Interviewer: The surface this nanobody covers is a stretch of strands and adjoining loops on 5-hydroxyisourate hydrolase.

The target sequence is: MKNNPITTHVLDTSLGKPASGITIELLVQQDNKWRLLSSAVTNEDGRITDWQDNTWYQEKVDEQLFGTYKIVFLLEPYWQQQNLTAFYPSVDINFKLEDTRHHHIPLLLSPYGYSTYRGS

The starting nanobody, numbered sequentially rather than by an antibody scheme, is: QLQLVESGGGLVQAGGSMRLSCAASGFTNIVLIGWHRQAPGKQRELVAKILFGRIHYDDSVKGRFTISRDNTKNTVYLQMNSLKVEDTAVYYCAAVEDEDDDERMYWGQGTQVTVSS

Structure prediction before any mutation:
């Protein structure tokens, strides 16, 4: 069993705690188009345990996964649950997977700003 | 224990200057550090931050405030010039530590800044 090669962590920096219940979509670029690979929902720690469909990486050797990806955080329900007005209904982060190391893409989130970077 | 401790707040006249300090202890890999403020009856708002050496300021303070970090990277400063009554708030130091993809956010206790007309 292969470990999840693409992970994320969502911190709500306005509340100072993990952001749970956020739907996340993972897409890969094929033939200049985006193809949905899977989705996940952040748990109480603001993380995903695994993608709902993990066959996209479990059935491949690591080098077959190289490419351009987009991780999409669907935020509007999260803001509505808190009765907040916020600027971002979603956040899309494009990144390249060009080596066999684990790729961690955290999102530091607030209603009117966000930051991201490559973790591991 | 990881801890952020602010100092330097107080009372200042409009047009004056003040320097805030934040001592970070126990941190090994700070990826984001900066200052937020909360005025009475308002939401906490970003003032300035440093993310991997890149500095960002809120538009309301740009040109008046300067964030800096010393050579040890364990103390961050906020130099506040040309202070306005609207800058009155509790100022909080905040940091995100990243230990092996275990990102955690920490806040200081805050320091009061009061700008009198």
């Amino acid at each position: 069993m292969k470990n999840n090669p693409i992970t994320t962590h969502v911190l709500d920096t306005s509340l100072g705690k993990p952001a749970s219940g956020i739907t996340i979509e993972l897409l890969v670029q094929q033939d200049n188009k985006w193809r949905l690979l899977s989705s996940a929902v952040t748990n109480e720690d603001g993380r995903i345990t695994d993608w709902q469909d993990n066959t996209w990486y479990q059935e491949k050797v690591d080098e077959q996964l190289f490419g351009t990806y987009k991780i999409v955080f669907l935020l509007e329900p999260y803001w509505q649950q808190q009765n907040l007005t916020a600027f971002y209904p979603s956040v899309d982060i494009n990144f390249k997977l060009e080596d066999t190391r684990h790729h961690h893409i955290p999102l530091l989130l607030s209603p009117y700003g966000y930051s991201t970077y490559r973790g591991s | 224990q990881l801890q952020l401790v602010e100092s330097g707040g107080g009372l200042v006249q409009a047009g004056g200057s003040m320097r805030l300090s934040c001592a970070a202890s126990g941190f090994t890999n700070i990826v984001l550090i900066g200052w937020h403020r909360q005025a009475p009856g308002k939401q906490r708002e970003l003032v300035a931050k440093i993310l991997f050496g890149r500095i960002h300021y809120d538009d309301s303070v740009k040109g008046r405030f300067t964030i800096s970090r010393d050579n040890t990277k364990n103390t961050v400063y906020l130099q506040m010039n040309s202070l306005k009554v609207e800058d009155t708030a509790v100022y909080y130091c905040a940091a995100v530590e990243d230990e092996d993809d275990d990102e955690r956010m920490y806040w200081g206790q805050g320091t009061q800044v009061t700008v009198s007309s």

How do they meet?

Designer: The binder's CDR1 and CDR2 loops cover target L108, S115 and Y117, while CDR3 reaches target residues including H9, T13, R47, H104 and S120. All structures and binding effects here are computed predictions, not measurements. Each mutant is made from, and compared with, the best binder so far, the incumbent.

Interviewer: Binder L32 in CDR1 rests on target L108, and V96 in CDR3 grazes target L11 and L108. What do L32Q and V96Y do together?

Designer: The mutant scores far below the start and has no reliable pose. Added polarity or bulk may disturb the fit against these leucines, but neither mutation is isolated.

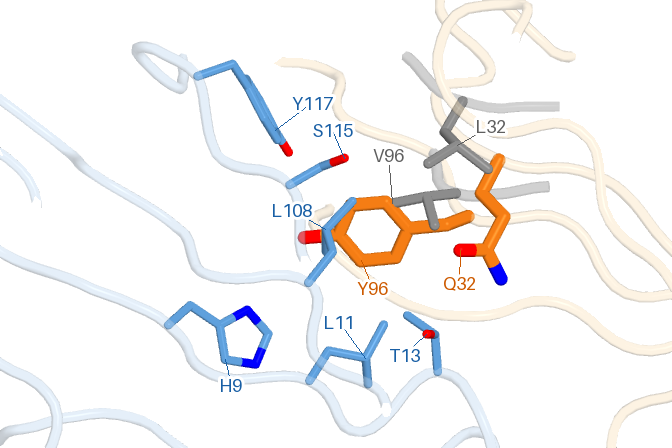
L32Q and V96Y near target L11 and L108, with old side chains gray, new ones orange and target residues blue. These views use one predicted model apiece and draw its polar contacts as dashes; the discussion ignores those that don't recur across predictions.

Interviewer: What about V31W, where the CDR1 valine lies against target Y117?

Designer: Predicted affinity is lower. No dependable placement emerges, perhaps because tryptophan is too large here.

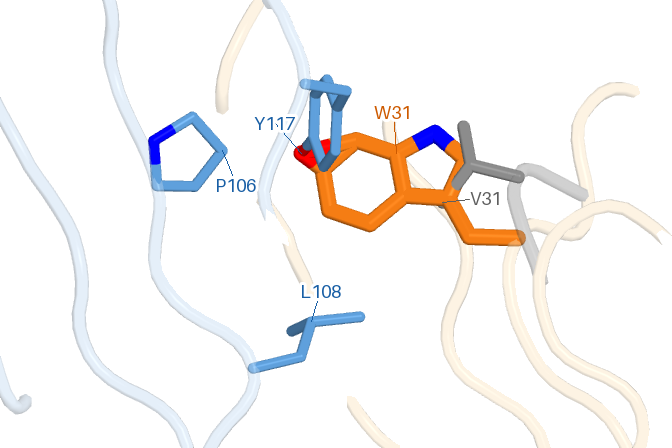
V31W beside target P106, L108 and Y117.

Interviewer: L51 in CDR2 brushes target S115, and D98 in CDR3 hydrogen-bonds to target Y117. How does L51F with D98T fare?

Designer: The modelled interface improves, and both mutations enter the incumbent. F51 packs against target S115 and Y117, T98 hardly reaches Y117, and binder E103 gains a hydrogen bond to that tyrosine. The aromatic packing may help, though this pair cannot assign credit.

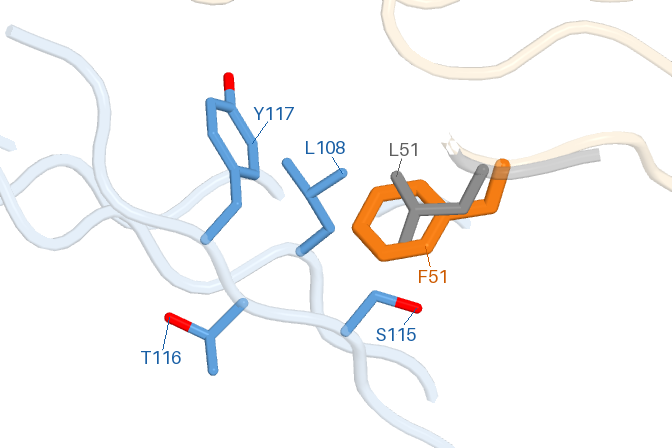
L51F near target L108, S115 and Y117.

Interviewer: In CDR3, D101 lies against target H104, bonds through its backbone to target R47 and H104, and hydrogen-bonds to the target's S120 backbone. What does D101N do?

Designer: It scores about level, so the incumbent stays. Asparagine keeps those contacts and adds packing on S120, suggesting the charge is dispensable.

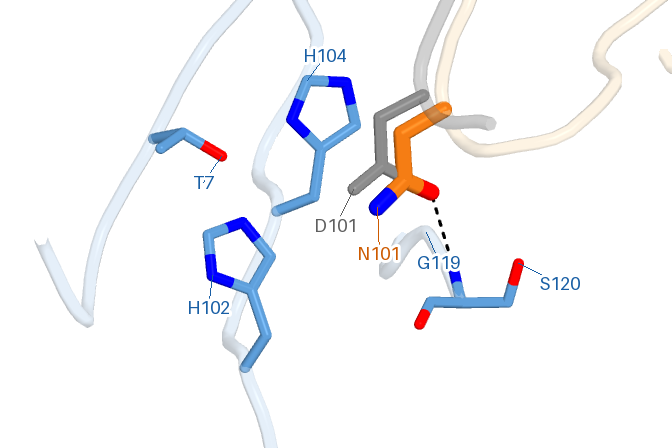
D101N near target H104 and S120.

Interviewer: And K49T, replacing a CDR2 lysine that hydrogen-bonds to target S115?

Designer: Predicted affinity is essentially unchanged, and K49 remains. Threonine makes no lasting contact, but binder F51 gains packing on target L108 and binder D101 bonds to target H102, possibly compensating.

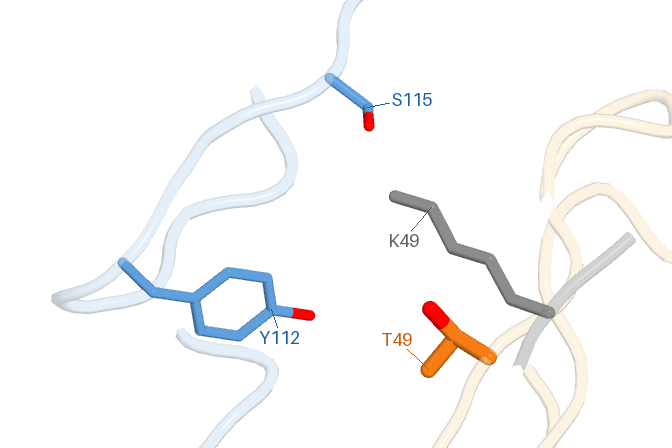
K49T beside target Y112 and S115.

Interviewer: Suppose D101N, beside target H104 and S120, comes with M105Q, where the CDR3 methionine covers target T13 and G16?

Designer: That mutant scores above the incumbent and replaces it. N101 behaves as before, while Q105 keeps the packing and adds a hydrogen bond to the target's T13 backbone. Since D101N alone is neutral, glutamine probably supplies the gain.

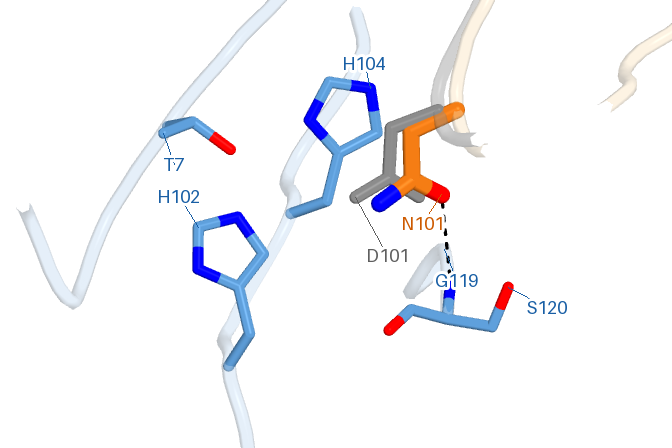
D101N among target H102, H104, G119 and S120.

Interviewer: Binder F51 sits against target S115 and Y117. What happens with F51Q?

Designer: The modelled interface deteriorates. Glutamine hydrogen-bonds to S115, but the ring's packing disappears, as does binder K49's bond to that serine. A polar contact seems a poor exchange for aromatic surface.

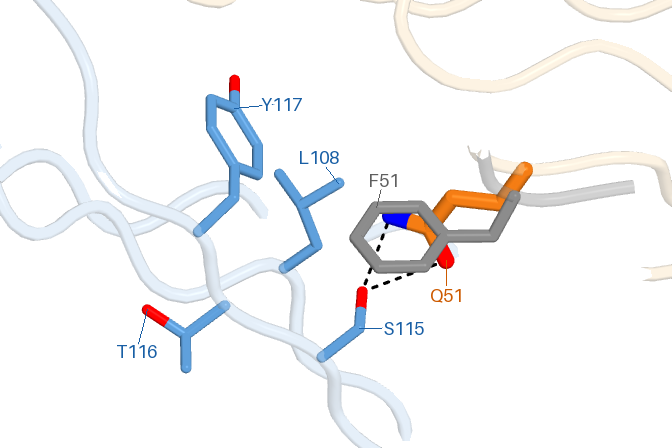
F51Q near target S115 and Y117.

Interviewer: R104 in CDR3 only skims target L11. How about R104W?

Designer: Predicted affinity is far lower, and the binder finds no convincing pose. Arginine's slight contact doesn't explain so large a loss.

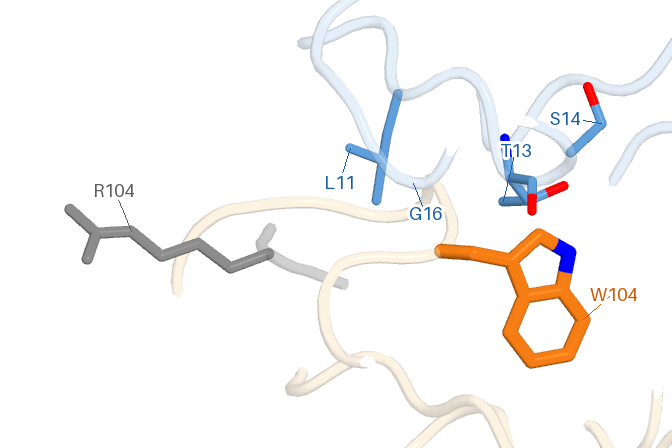
R104W laid onto the earlier design's pose, near target L11, T13, S14 and G16.

Interviewer: E103 in CDR3 hydrogen-bonds to target H9, H104 and Y117, and packs against H9, P106, L108 and Y117. What does E103M do?

Designer: The modelled interface improves, giving a new incumbent. Methionine gives up the side-chain hydrogen bonds, keeps the packing and a backbone bond to target H9, and reaches target L11. Binder F51 gains contact with target L108, while binder V31 loosens from Y117. This largely nonpolar patch probably suits a flexible hydrophobic chain better than a charge that must shed water.

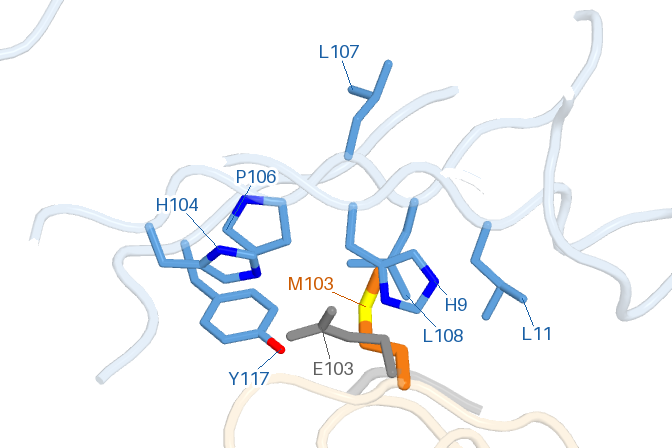
E103M among target H9, L11, P106, L108 and Y117.

Interviewer: And M103I, in that same patch?

Designer: It scores far below the incumbent. Isoleucine holds target H9, L11 and P106 but misses L108 and Y117, and binder V96 also loses its packing on L108. The shorter, branched chain apparently lacks the reach.

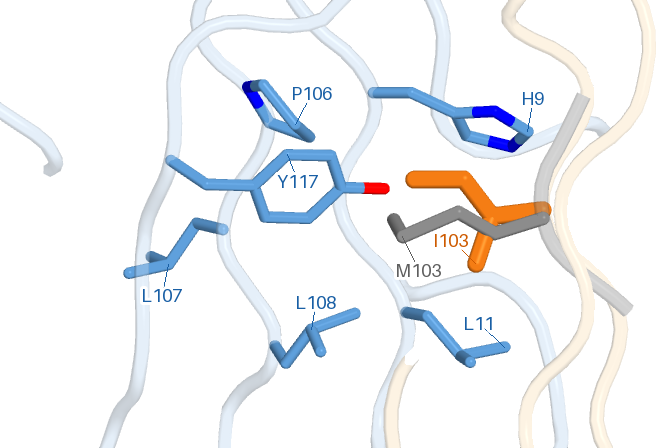
M103I among target H9, L11, P106, L108 and Y117.

Interviewer: D102 in CDR3 forms a salt bridge with target R47. What comes of D102Q?

Designer: Predicted affinity holds steady, and D102 stays. Glutamine hydrogen-bonds to target H9, R47 and the D45 backbone, while binder M103 slips off target Y117. The gains and losses may cancel.

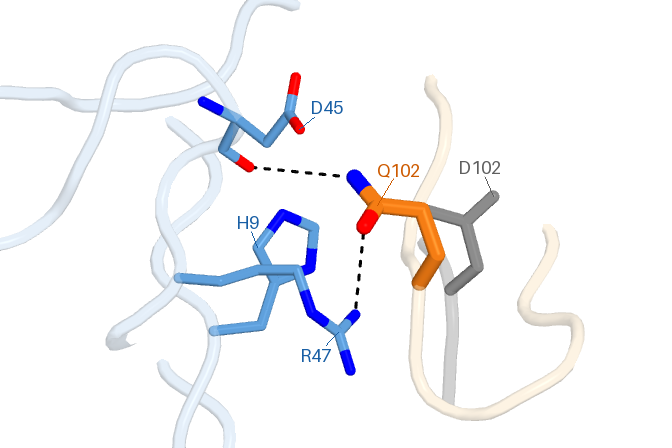
D102Q near target H9, D45 and R47.

Interviewer: What about T98D with D102P, changing the threonine that grazes target Y117 and the aspartate paired with target R47?

Designer: The modelled interface deteriorates sharply. D98 bonds to Y117, and binder V31 packs there again, but proline scarcely meets target H9 or R47. Binder N101 loses its packing on target H104 and its bond to the S120 backbone, and binder V96 leaves target L108. Proline may distort the loop, though neither mutation is isolated here.

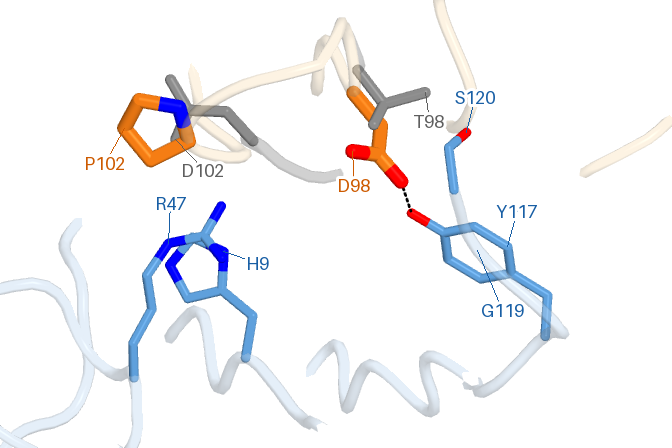
T98D and D102P near target H9, R47, Y117 and S120.

Interviewer: How does D102K fare, reversing the charge that faces target R47?

Designer: It roughly ties with the incumbent, which stays. Lysine only brushes target H9 and R47, and binder M103 loses its packing on target Y117. The salt bridge appears to contribute little overall.

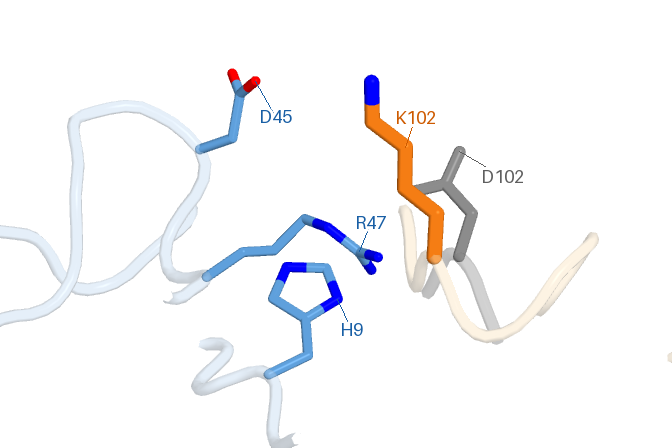
D102K near target H9, D45 and R47.

Interviewer: Binder N101 rests on target H104 and S120 and hydrogen-bonds to that serine. What about N101S?

Designer: Predicted affinity is lower. S101 keeps the H104 packing and bonds through its backbone to target H9, R47 and H104, but loses S120. It is probably too short to hold the target's terminal residue.

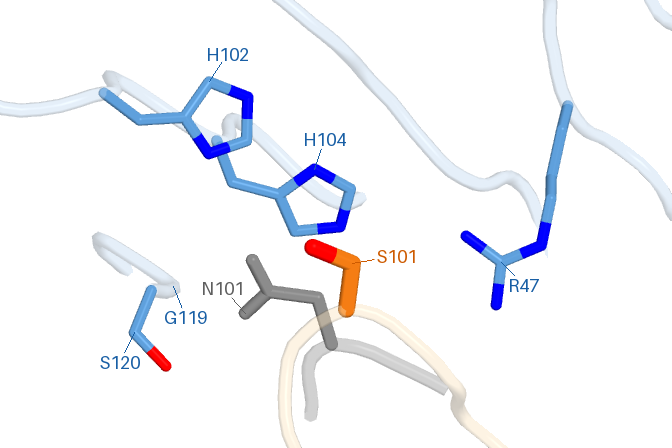
N101S near target R47, H104 and S120.

Interviewer: And N101T there, together with F51L, where the binder's ring covers target L108, S115, T116 and Y117?

Designer: The pair scores far below the incumbent, without a trustworthy pose. Both positions may need their present shapes, but the damage cannot be apportioned.

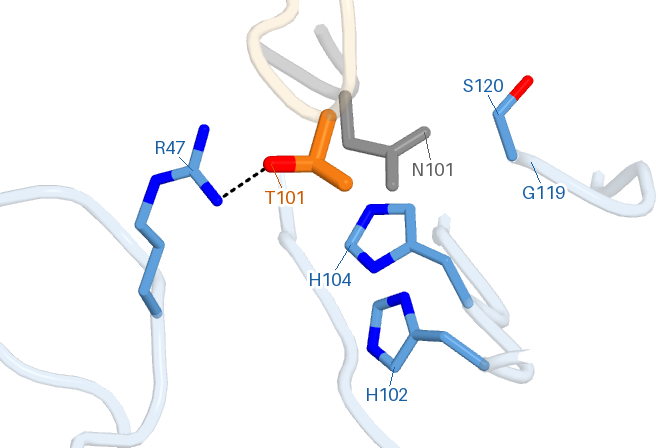
N101T near target R47, H104 and S120.

Interviewer: Binder T98 makes only glancing contact with target Y117. What does T98L do?

Designer: The modelled interface deteriorates. Leucine does pack against Y117, so the contacts leave this loss unexplained.

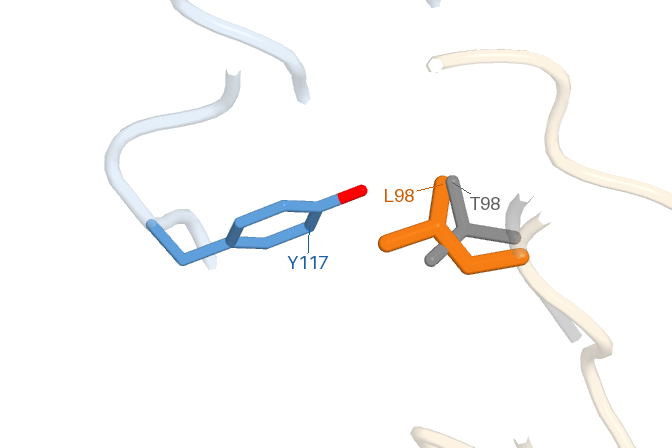
T98L beside target Y117.

Interviewer: Binder V31 now also just grazes target Y117. How about V31I?

Designer: Predicted affinity is higher, and this mutant becomes the incumbent. Isoleucine packs against the tyrosine. Its extra carbon plausibly closes a gap too small for tryptophan.

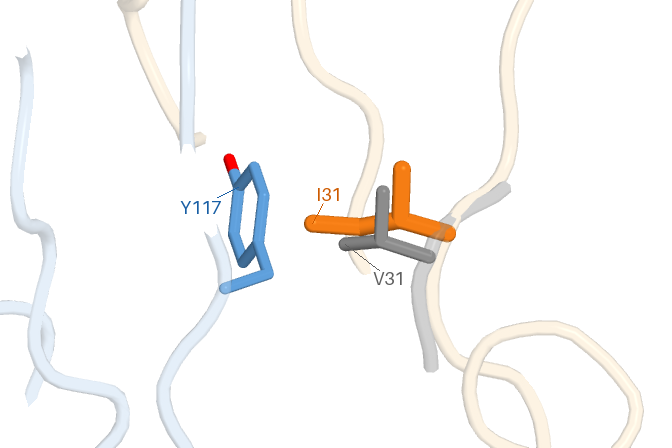
V31I beside target Y117.

Interviewer: Binder Q105 lies on target L11, T13 and G16 and bonds to the T13 backbone. What happens with Q105N?

Designer: It scores far below the incumbent. Asparagine keeps L11 and G16 but loses T13 entirely, although binder L32 gains packing on target L108. With one carbon fewer, the amide probably cannot reach its backbone partner.

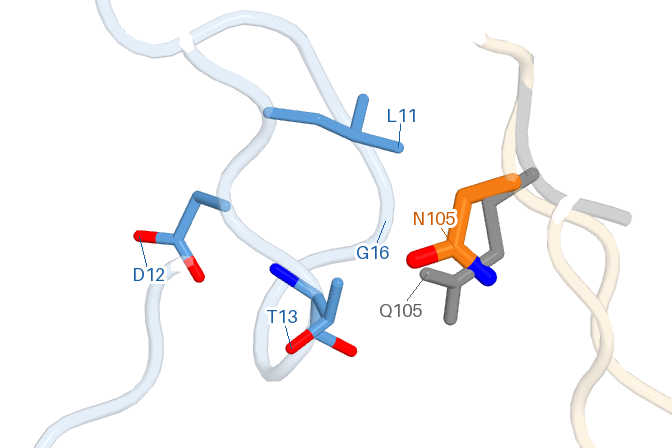
Q105N near target L11, T13 and G16.

Interviewer: And T98D alone, replacing the binder threonine that skims target Y117?

Designer: The modelled interface improves, and the mutation is kept. Aspartate both hydrogen-bonds to Y117 and packs against it, a combination leucine cannot offer. In hindsight, this suggests that L51F drives the gain when paired with D98T, and D102P the loss when paired with T98D, although the backgrounds differ.

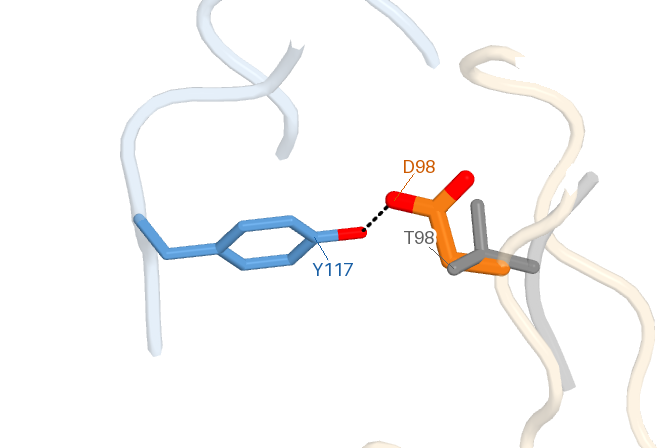
T98D beside target Y117.

Interviewer: Which design is best overall?

Designer: This incumbent, which scores far above the start and has a confidently predicted interface. It carries V31I, L51F, D101N, E103M and M105Q, with the original D98 restored.

Its sequence is: QLQLVESGGGLVQAGGSMRLSCAASGFTNIILIGWHRQAPGKQRELVAKIFFGRIHYDDSVKGRFTISRDNTKNTVYLQMNSLKVEDTAVYYCAAVEDEDNDMRQYWGQGTQVTVSS

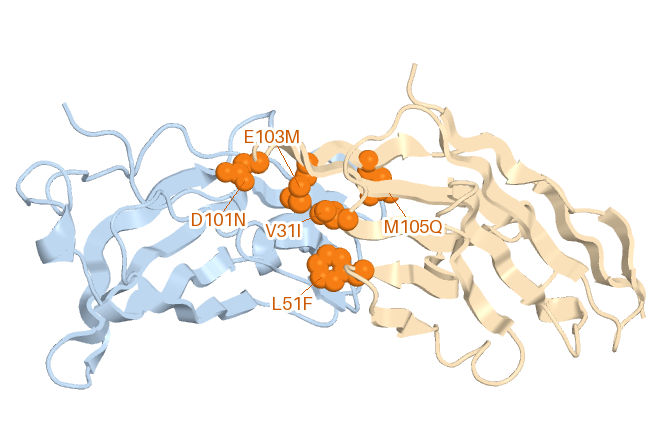
The whole final complex, with the target pale blue, the binder pale orange and side chains that differ from the start as orange spheres.

Interviewer: What does this target want from a binder?

Designer: The predictions favor well-fitted hydrophobic side chains over target L11, P106, L108 and Y117. On the binder, that means a long, flexible methionine at 103, an aromatic ring at 51 and a medium-sized isoleucine at 31, supported by F52 and V96.

Around that patch, they favor polar groups with enough reach: aspartate at 98 for target Y117, asparagine or aspartate at 101 for target S120, and glutamine at 105 for the target's T13 backbone. Framework W107 adds contact with target L15 and G16. Charge seems to matter little at binder positions 49 and 102.

They disfavor shortening the side chains at binder positions 101, 103 and 105, and placing tryptophan at 31 or 104, glutamine at 51 or leucine at 98. Proline at 102 and the L32Q and V96Y pair also look best avoided, though that evidence comes only from combined mutations.